An arginine on a loop marks this site, offering a binder both a positive charge and a long stem to lean against. It belongs to the target, a CdiI family contact-dependent growth inhibition immunity protein from an unclassified Variovorax. All structures and outcomes here come from computation rather than experiment.

Target sequence: MIVDPVHEKWASAFFNGDFFLVEAKSGYRSCVSDAERYQCQMAAGATDEELGQAVVEALTQSRFVTPENSEEFDRLFDPARIAASYAAWVASLLEKYQYKNKNSLFKKMLLCNVSMVADEIKISPTIHKKLELWGREKGDGIQDSFVAIDSPVEKIGQTLRAAFSRCEQ

Starting minibinder, 69 residues: MDFEEAFEKIEEMLDNGELDEDEIEELIEEAIELSDADWLKEFYEETGNFDAVAAILQYYLYKEVEKEQ

The two are predicted to dock like this:
């Protein structure tokens, strides 16, 4: 028996020492990068204000799409689209920053998962498990951060930067 | 495993972020049995992109529910 989940908004934040990237994700019970929505790339010297504004905008553009909206649901979750979108995203970053290969791009990449339920943002640091895989482990002791959506943008950015410092390799 | 069980496993991993490679492999094999998703195993092995895999698995499960109407 399938019950609709709590309405949620999502984003991902990446940092590899060369650049920050914040992108909107859209979904239902799971989420995917949404190429039709917000993505912002910033230099490694980005300010807390810049980071926080990017988080707010990505969350604002995040879509919650139910199966009842079958046209939108099918378009968002089309498996071929998801796979092609990811390949294009990787290719674009390799080209833009002139990385030799995926190892150069992702070896030091950190990921924080960002979500919002009601007006509370949760920023979850991750463990870099494989070249392109980030997650958590039972008992890892990593703390999530919480900040209200209506906080000053620099506070949201400070929270994200602090979360990157808790990511593990 | 059945649809509800697979669905609950996906939700659990997404909610807590705790990724178990053996459970991921089981979910991919279930998707292959439900549809023509052989490419999904190759995609996961080449990228490790579990968020995409989870979204694709969710989609296949909902399409199976639609068939049962």
């Amino acid at each position: 028996m399938i019950v609709d989940p709590v309405h949620e908004k999502w984003a991902s934040a990446f940092f590899n020492g060369d650049f920050f990237l914040v992108e909107a994700k859209s979904g239902y019970r799971s989420c995917v990068s949404d190429a039709e929505r917000y993505q912002c790339q910033m230099a490694a010297g980005a300010t807390d204000e810049e980071l926080g504004q990017a988080v707010v905008e990505a969350l604002t553009q995040s879509r919650f799409v139910t199966p009842e909206n079958s046209e939108e649901f099918d378009r968002l979750f089309d498996p071929a689209r998801i796979a092609a979108s990811y390949a294009a995203w990787v290719a674009s970053l390799l080209e833009k920053y002139q990385y030799k290969n995926k190892n150069s791009l992702f070896k030091k990449m950190l990921l924080c998962n960002v979500s919002m339920v009601a007006d509370e943002i949760k920023i979850s640091p991750t463990i870099h498990k494989k070249l392109e895989l980030w997650g958590r482990e039972k008992g890892d002791g990593i703390q999530d951060s919480f900040v209200a959506i209506d906080s000053p943008v620099e506070k949201i950015g400070q929270t994200l930067r602090a979360a990157f410092s808790r990511c593990e390799q | 495993m059945d649809f509800e069980e697979a669905f609950e496993k996906i939700e659990e991993m997404l909610d807590n972020g705790e990724l178990d490679e053996d459970e991921i492999e089981e979910l991919i094999e279930e998707a292959i049995e439900l549809s023509d998703a052989d490419w999904l195993k190759e995609f996961y092995e080449e990228t490790g992109n579990f968020d995409a895999v989870a979204a694709i698995l969710q989609y296949y499960l909902y399409k199976e529910v639609e068939k049962e109407q």

That arginine, target R29, meets binder F7, E11 and Q58. Binder helices 3 and 4 cover a largely hydrophobic patch including target F73, F77, P79, I82, A83 and Y86. Below, residues are the binder's unless marked as the target's. Each step makes replacements in the parent, the best design so far.

Problem 1. Is F43L+T47R likely to make the binder stickier toward the target?

Solution. No, likely far less sticky. In the parent, F43 on helix 3 rests against target A83 and Y86, and loop residue T47 shares that tyrosine. The variant cannot be placed reliably, perhaps because it removes a ring and adds a bulky charge beside this patch.

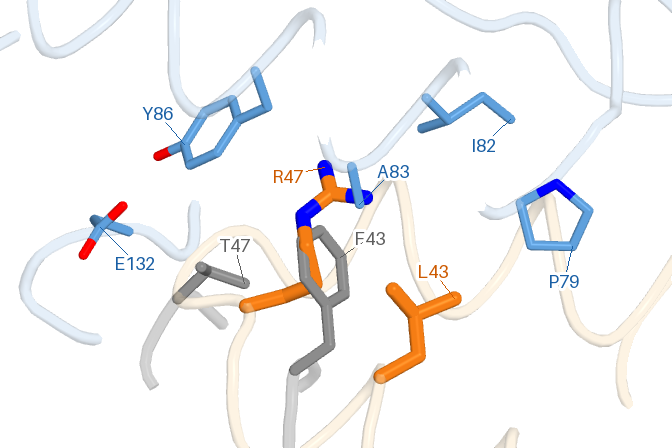
F43L+T47R near target A83 and Y86, with old side chains gray, new ones orange and target residues blue. Dashes in these pictures mark polar contacts in a single prediction; some don't hold up in repeat predictions, and the text doesn't count them.

Problem 2. Choose one label for F43R+A52D+A55E: beneficial, detrimental, or neutral.

Solution. Strongly detrimental, by prediction. On helix 4, A52 grazes target I82 and A55 sits against target F77. Putting charges at these positions and at 43 probably suits the nonpolar surface poorly, and no dependable complex emerges.

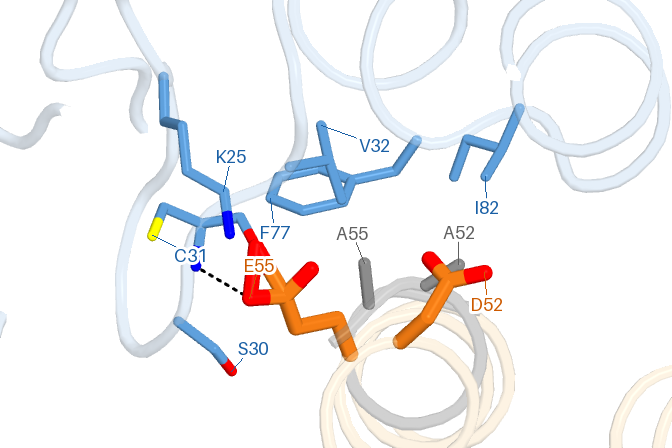
A52D+A55E with target V32, F77 and I82.

Problem 3. Evaluate how D51Y+A52P+Y62K compares with the parent.

Solution. It probably underperforms by far. The parent's D51 pairs with target K25, while Y62 lies against target I2, P67 and F73. Both side chains go, and proline may distort helix 4. The variant's position is unresolved.

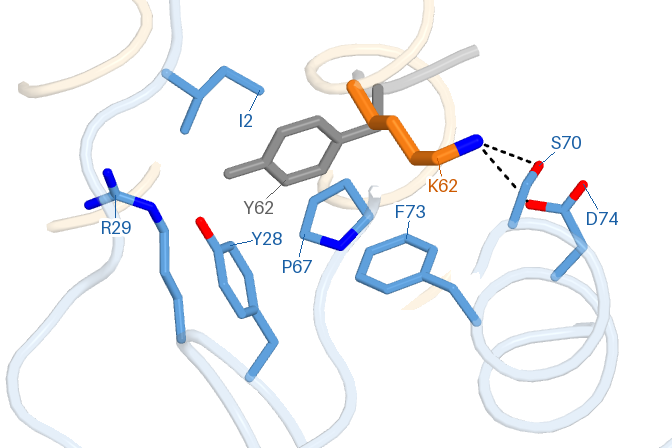
Y62K among target I2, P67 and F73.

Problem 4. Assess whether E18D+I56P+Y60K damages binding.

Solution. It does; predicted binding suffers badly. Loop residue E18 originally touches target E137 and K138, I56 meets target P79 and I82, and Y60 also covers target P79. No convincing arrangement remains. Proline within helix 4 is a plausible culprit, since it cannot donate a backbone hydrogen bond.

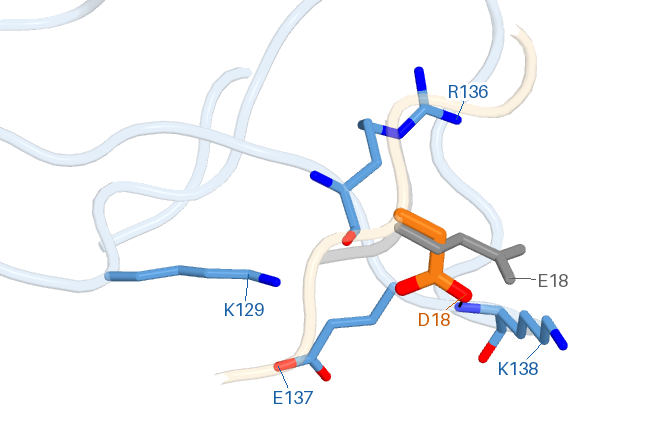
E18D beside target R136, E137 and K138.

Problem 5. Does F43H+D51N+K63N impair binding?

Solution. Yes, modelled binding is severely impaired. The asparagines remove the charges that pair D51 with target K25 and K63 with target D74, while histidine makes position 43 more polar. Any of these could contribute, and the new contacts are uncertain.

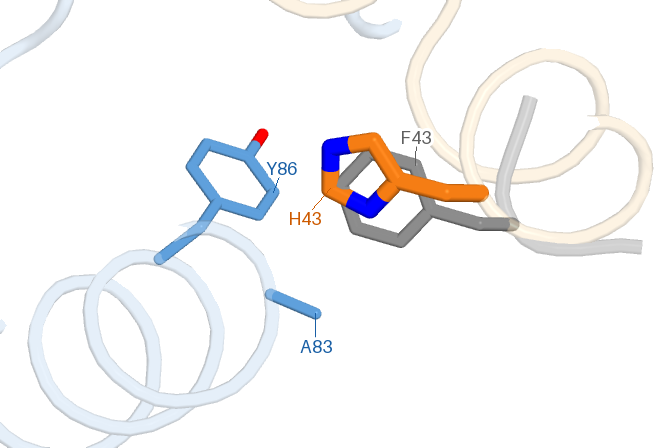
F43H next to target A83 and Y86.

Problem 6. Is E18D+Y59V likely to make the binder stickier?

Solution. Yes, likely much stickier, and this becomes the parent. On helix 4, V59 keeps target F73 and F77 but gives up tyrosine's contact with target P79 and hydrogen bond to target D74. D18 switches to target R136, and F43 shifts from target Y86 toward target P79. The smaller valine may let the helices settle better, though neither replacement is tested alone.

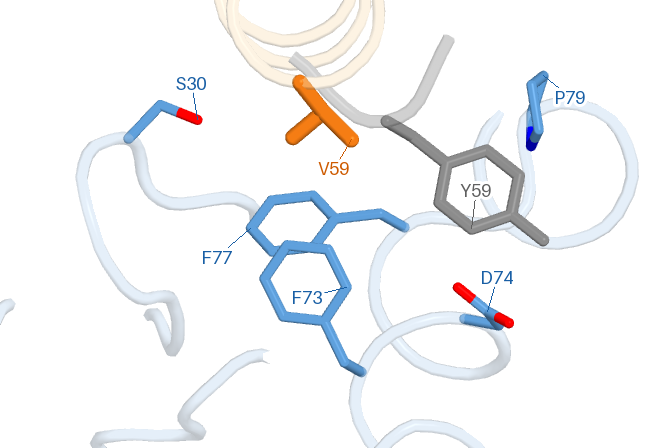
Y59V facing target F73, D74, F77 and P79.

Problem 7. Choose one label for L19Y+F43L+N49M: beneficial, detrimental, or neutral.

Solution. Predicted to be very detrimental. The parent's loop residue L19 nestles against target L133 and hydrogen-bonds through its backbone to target K129, while N49 touches target Y86. Tyrosine may crowd the loop, and leucine may cover target P79 less well, but no reliable structure settles this.

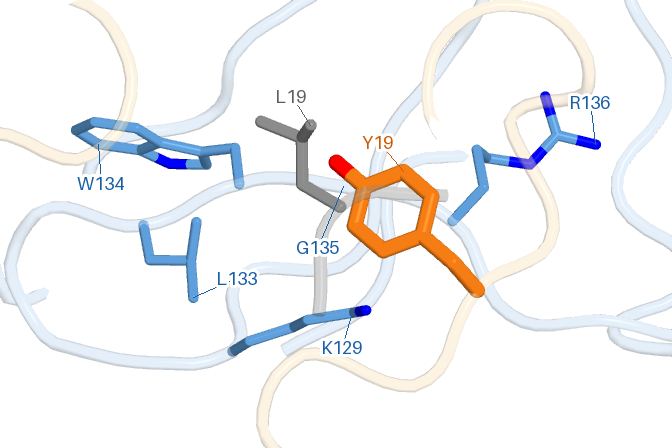
L19Y near target K129 and L133, with the variant overlaid on the parent's pose.

Problem 8. Evaluate how F43V+D51I compares with the parent.

Solution. It probably falls far short. F43's packing against target P79 and D51's salt bridge to target K25 disappear, and neither new residue finds a lasting partner. The binder shifts, also separating I56 from target F77. Valine may simply lack the ring's reach.

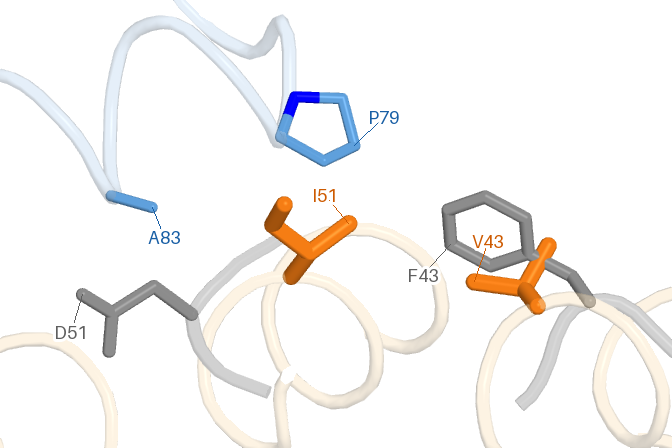
F43V+D51I with target P79 and A83, the old binder overlaid on the new pose.

Problem 9. Assess whether L14R+E21K+N49D damages binding.

Solution. It does; computed binding suffers greatly. In the parent, L14 on helix 1 brushes target S30, N49 meets target Y86, and E21 on helix 2 forms a salt bridge with target K130. Reversing that charge likely introduces repulsion, which could explain why the variant finds no clear seat.

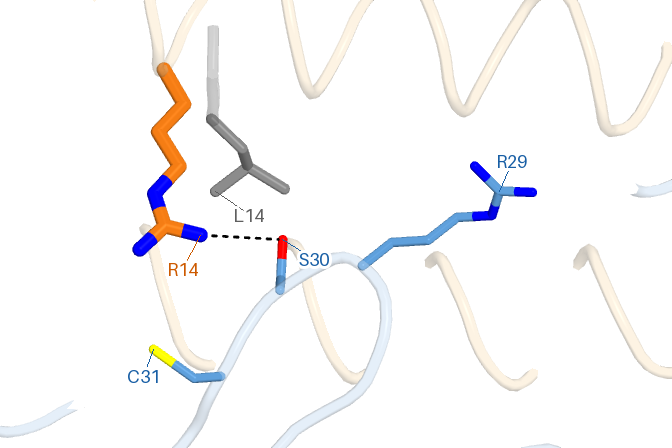
L14R beside target R29, S30 and C31.

Problem 10. Does L14R+F50L+V65Y impair binding?

Solution. Yes, binding is predicted to be impaired. R14 still only brushes target S30, L50 keeps target L133, and Y65 adds a hydrogen bond to the backbone of target I2. However, Q58 loses its packing against target R29, and Y62 leaves target P67. Such losses may outweigh the gains.

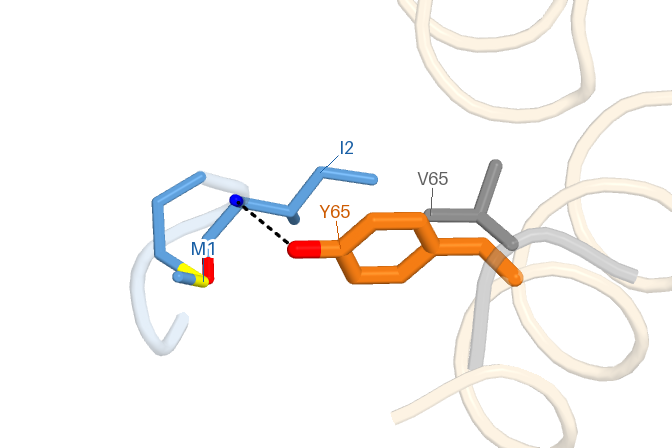
V65Y alongside target M1 and I2.

Problem 11. Is E11D+D18E+A55T likely to make the binder stickier?

Solution. Yes, likely stickier, and all three carry forward. D11 preserves the salt bridge to target R29, and the restored E18 reaches target R136, E137 and K138. Where A55 offers a backbone hydrogen bond to target S30, T55 fits against target S30, V32 and F77 and hydrogen-bonds to the backbone of target C31. Threonine's methyl and hydroxyl seem suited to this mixed surface.

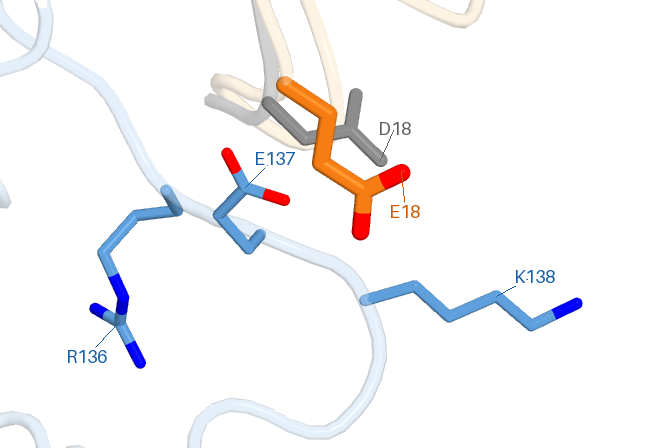
D18E with target R136, E137 and K138.

Problem 12. Choose one label for D11S+F43K: beneficial, detrimental, or neutral.

Solution. Highly detrimental, as modelled. Serine lacks the charge that pairs D11 with target R29, and lysine puts a charge where F43 covers target P79 and A83. Either mismatch might account for the absence of a credible complex.

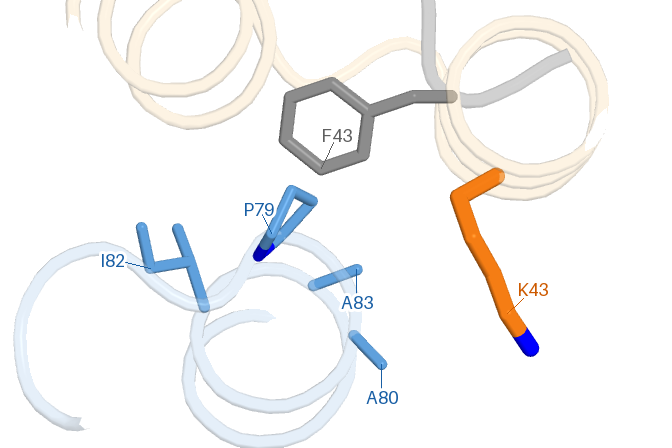
F43K near target P79, I82 and A83.

Problem 13. Evaluate how L19K+G48Y+N49I compares with the parent.

Solution. It probably does far worse. All three are loop positions: L19 leans on target L133, G48 skims target Y86 and E132, and N49 contacts target Y86. Charging the leucine site or losing glycine's flexibility could upset these loops, though the variant's placement is too uncertain to tell.

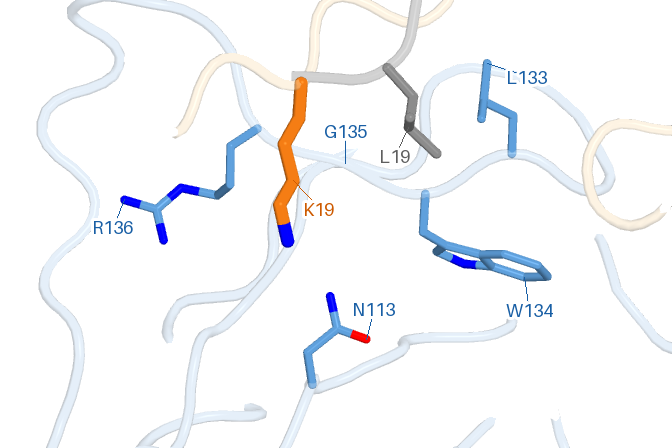
L19K near target L133 and W134, with the variant superimposed on the parent's pose.

Problem 14. Assess whether N49D+F50Y+E66K damages binding.

Solution. It doesn't; predicted binding improves, giving a new parent. D49 stays against target Y86. Y50, at the start of helix 4, keeps target L133 and extends to target E132, which may help. K66 loses glutamate's faint touch on target I2. The result suggests that N49D is not the main trouble in step 9.

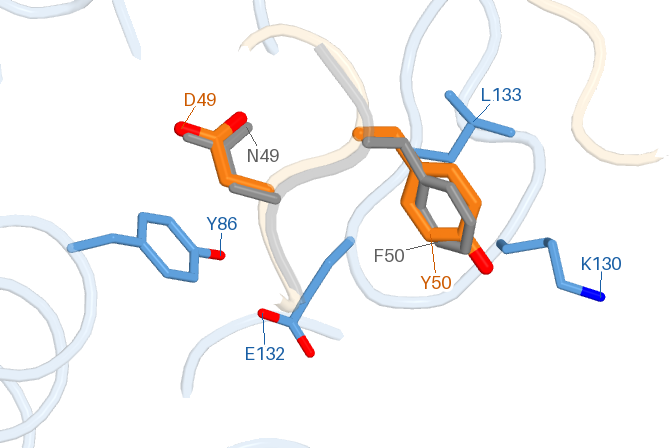
N49D+F50Y beside target Y86, E132 and L133.

Problem 15. Does F7Y+F43V+D49A impair binding?

Solution. Yes, expected binding is greatly impaired. Y7 on helix 1 gains a hydrogen bond to target R29, and A49 still meets target Y86. But V43 retains target P79 without target A83, and I56 parts from target F77. Thinner hydrophobic packing is a possible cause, as in step 8.

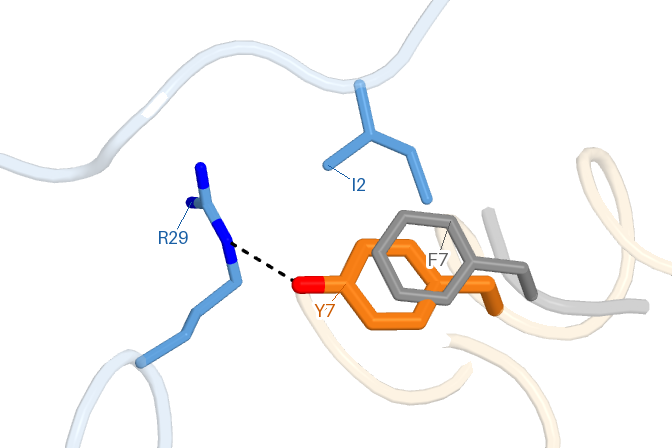
F7Y with target I2 and R29.

Problem 16. Is E23K+D51W+I56V likely to make the binder stickier?

Solution. Yes, likely stickier, and the replacements are kept. W51 trades the salt bridge with target K25 for hydrogen bonds to target S30 and the backbone of target C31. T55 takes over Q58's hydrogen bond to target S30. V56 only grazes target F77, P79 and I82, and position 23 makes no stable contact before or after. The rearranged hydrogen bonds may explain the gain, but tryptophan's share is not isolated.

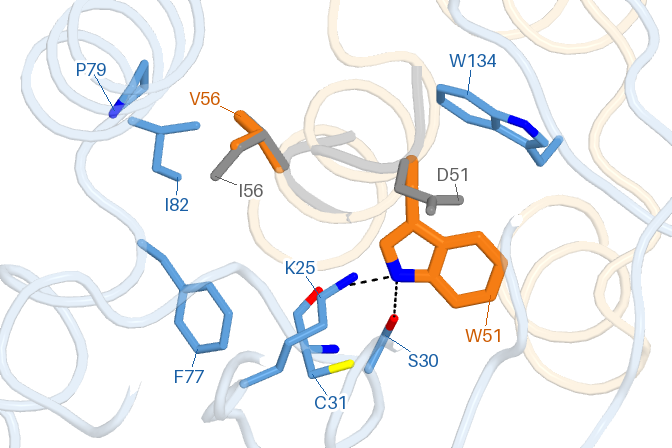
D51W+I56V among target K25, S30, C31, F77 and I82.

The best design overall is that of step 16, predicted to bind far better than the start. It carries E11D+E23K+N49D+F50Y+D51W+A55T+I56V+Y59V+E66K.

Final sequence: MDFEEAFEKIDEMLDNGELDEDKIEELIEEAIELSDADWLKEFYEETGDYWAVATVLQVYLYKEVKKEQ

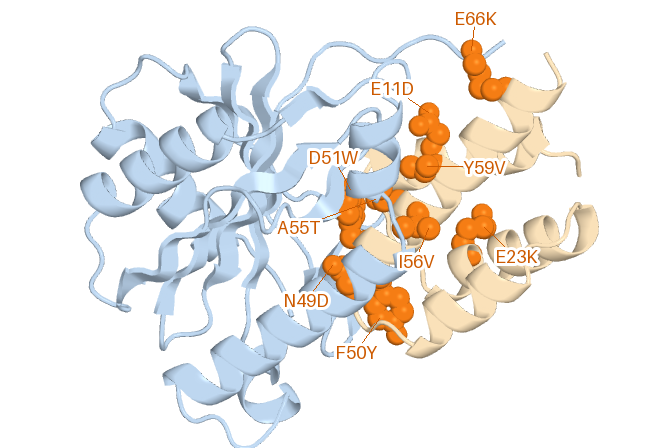
The whole final complex, with the target pale blue, the binder pale orange and side chains that differ from the start as orange spheres.

For this target, the predictions favor nonpolar cover over its helical patch: phenylalanine at 43 against target P79, I82 and A83, and a compact valine at 59 against target F73 and F77. Every step replacing F43 fares far worse, although each includes other replacements. Nearby, they favor side chains combining nonpolar bulk with a hydrogen-bond donor, such as W51 and T55 at target S30 and C31. The salt bridge to target K25 appears dispensable.

Around this core, the favored designs keep complementary charges: D11 for target R29, E21 for target K130 and K63 for target D74. They also keep L19 and an aromatic residue at 50 on target L133, with F7, Y62 and V65 around target I2. The combinations to avoid are those that put prolines in helix 4, bring charges onto the hydrophobic patch, or turn a salt bridge into a pair of like charges.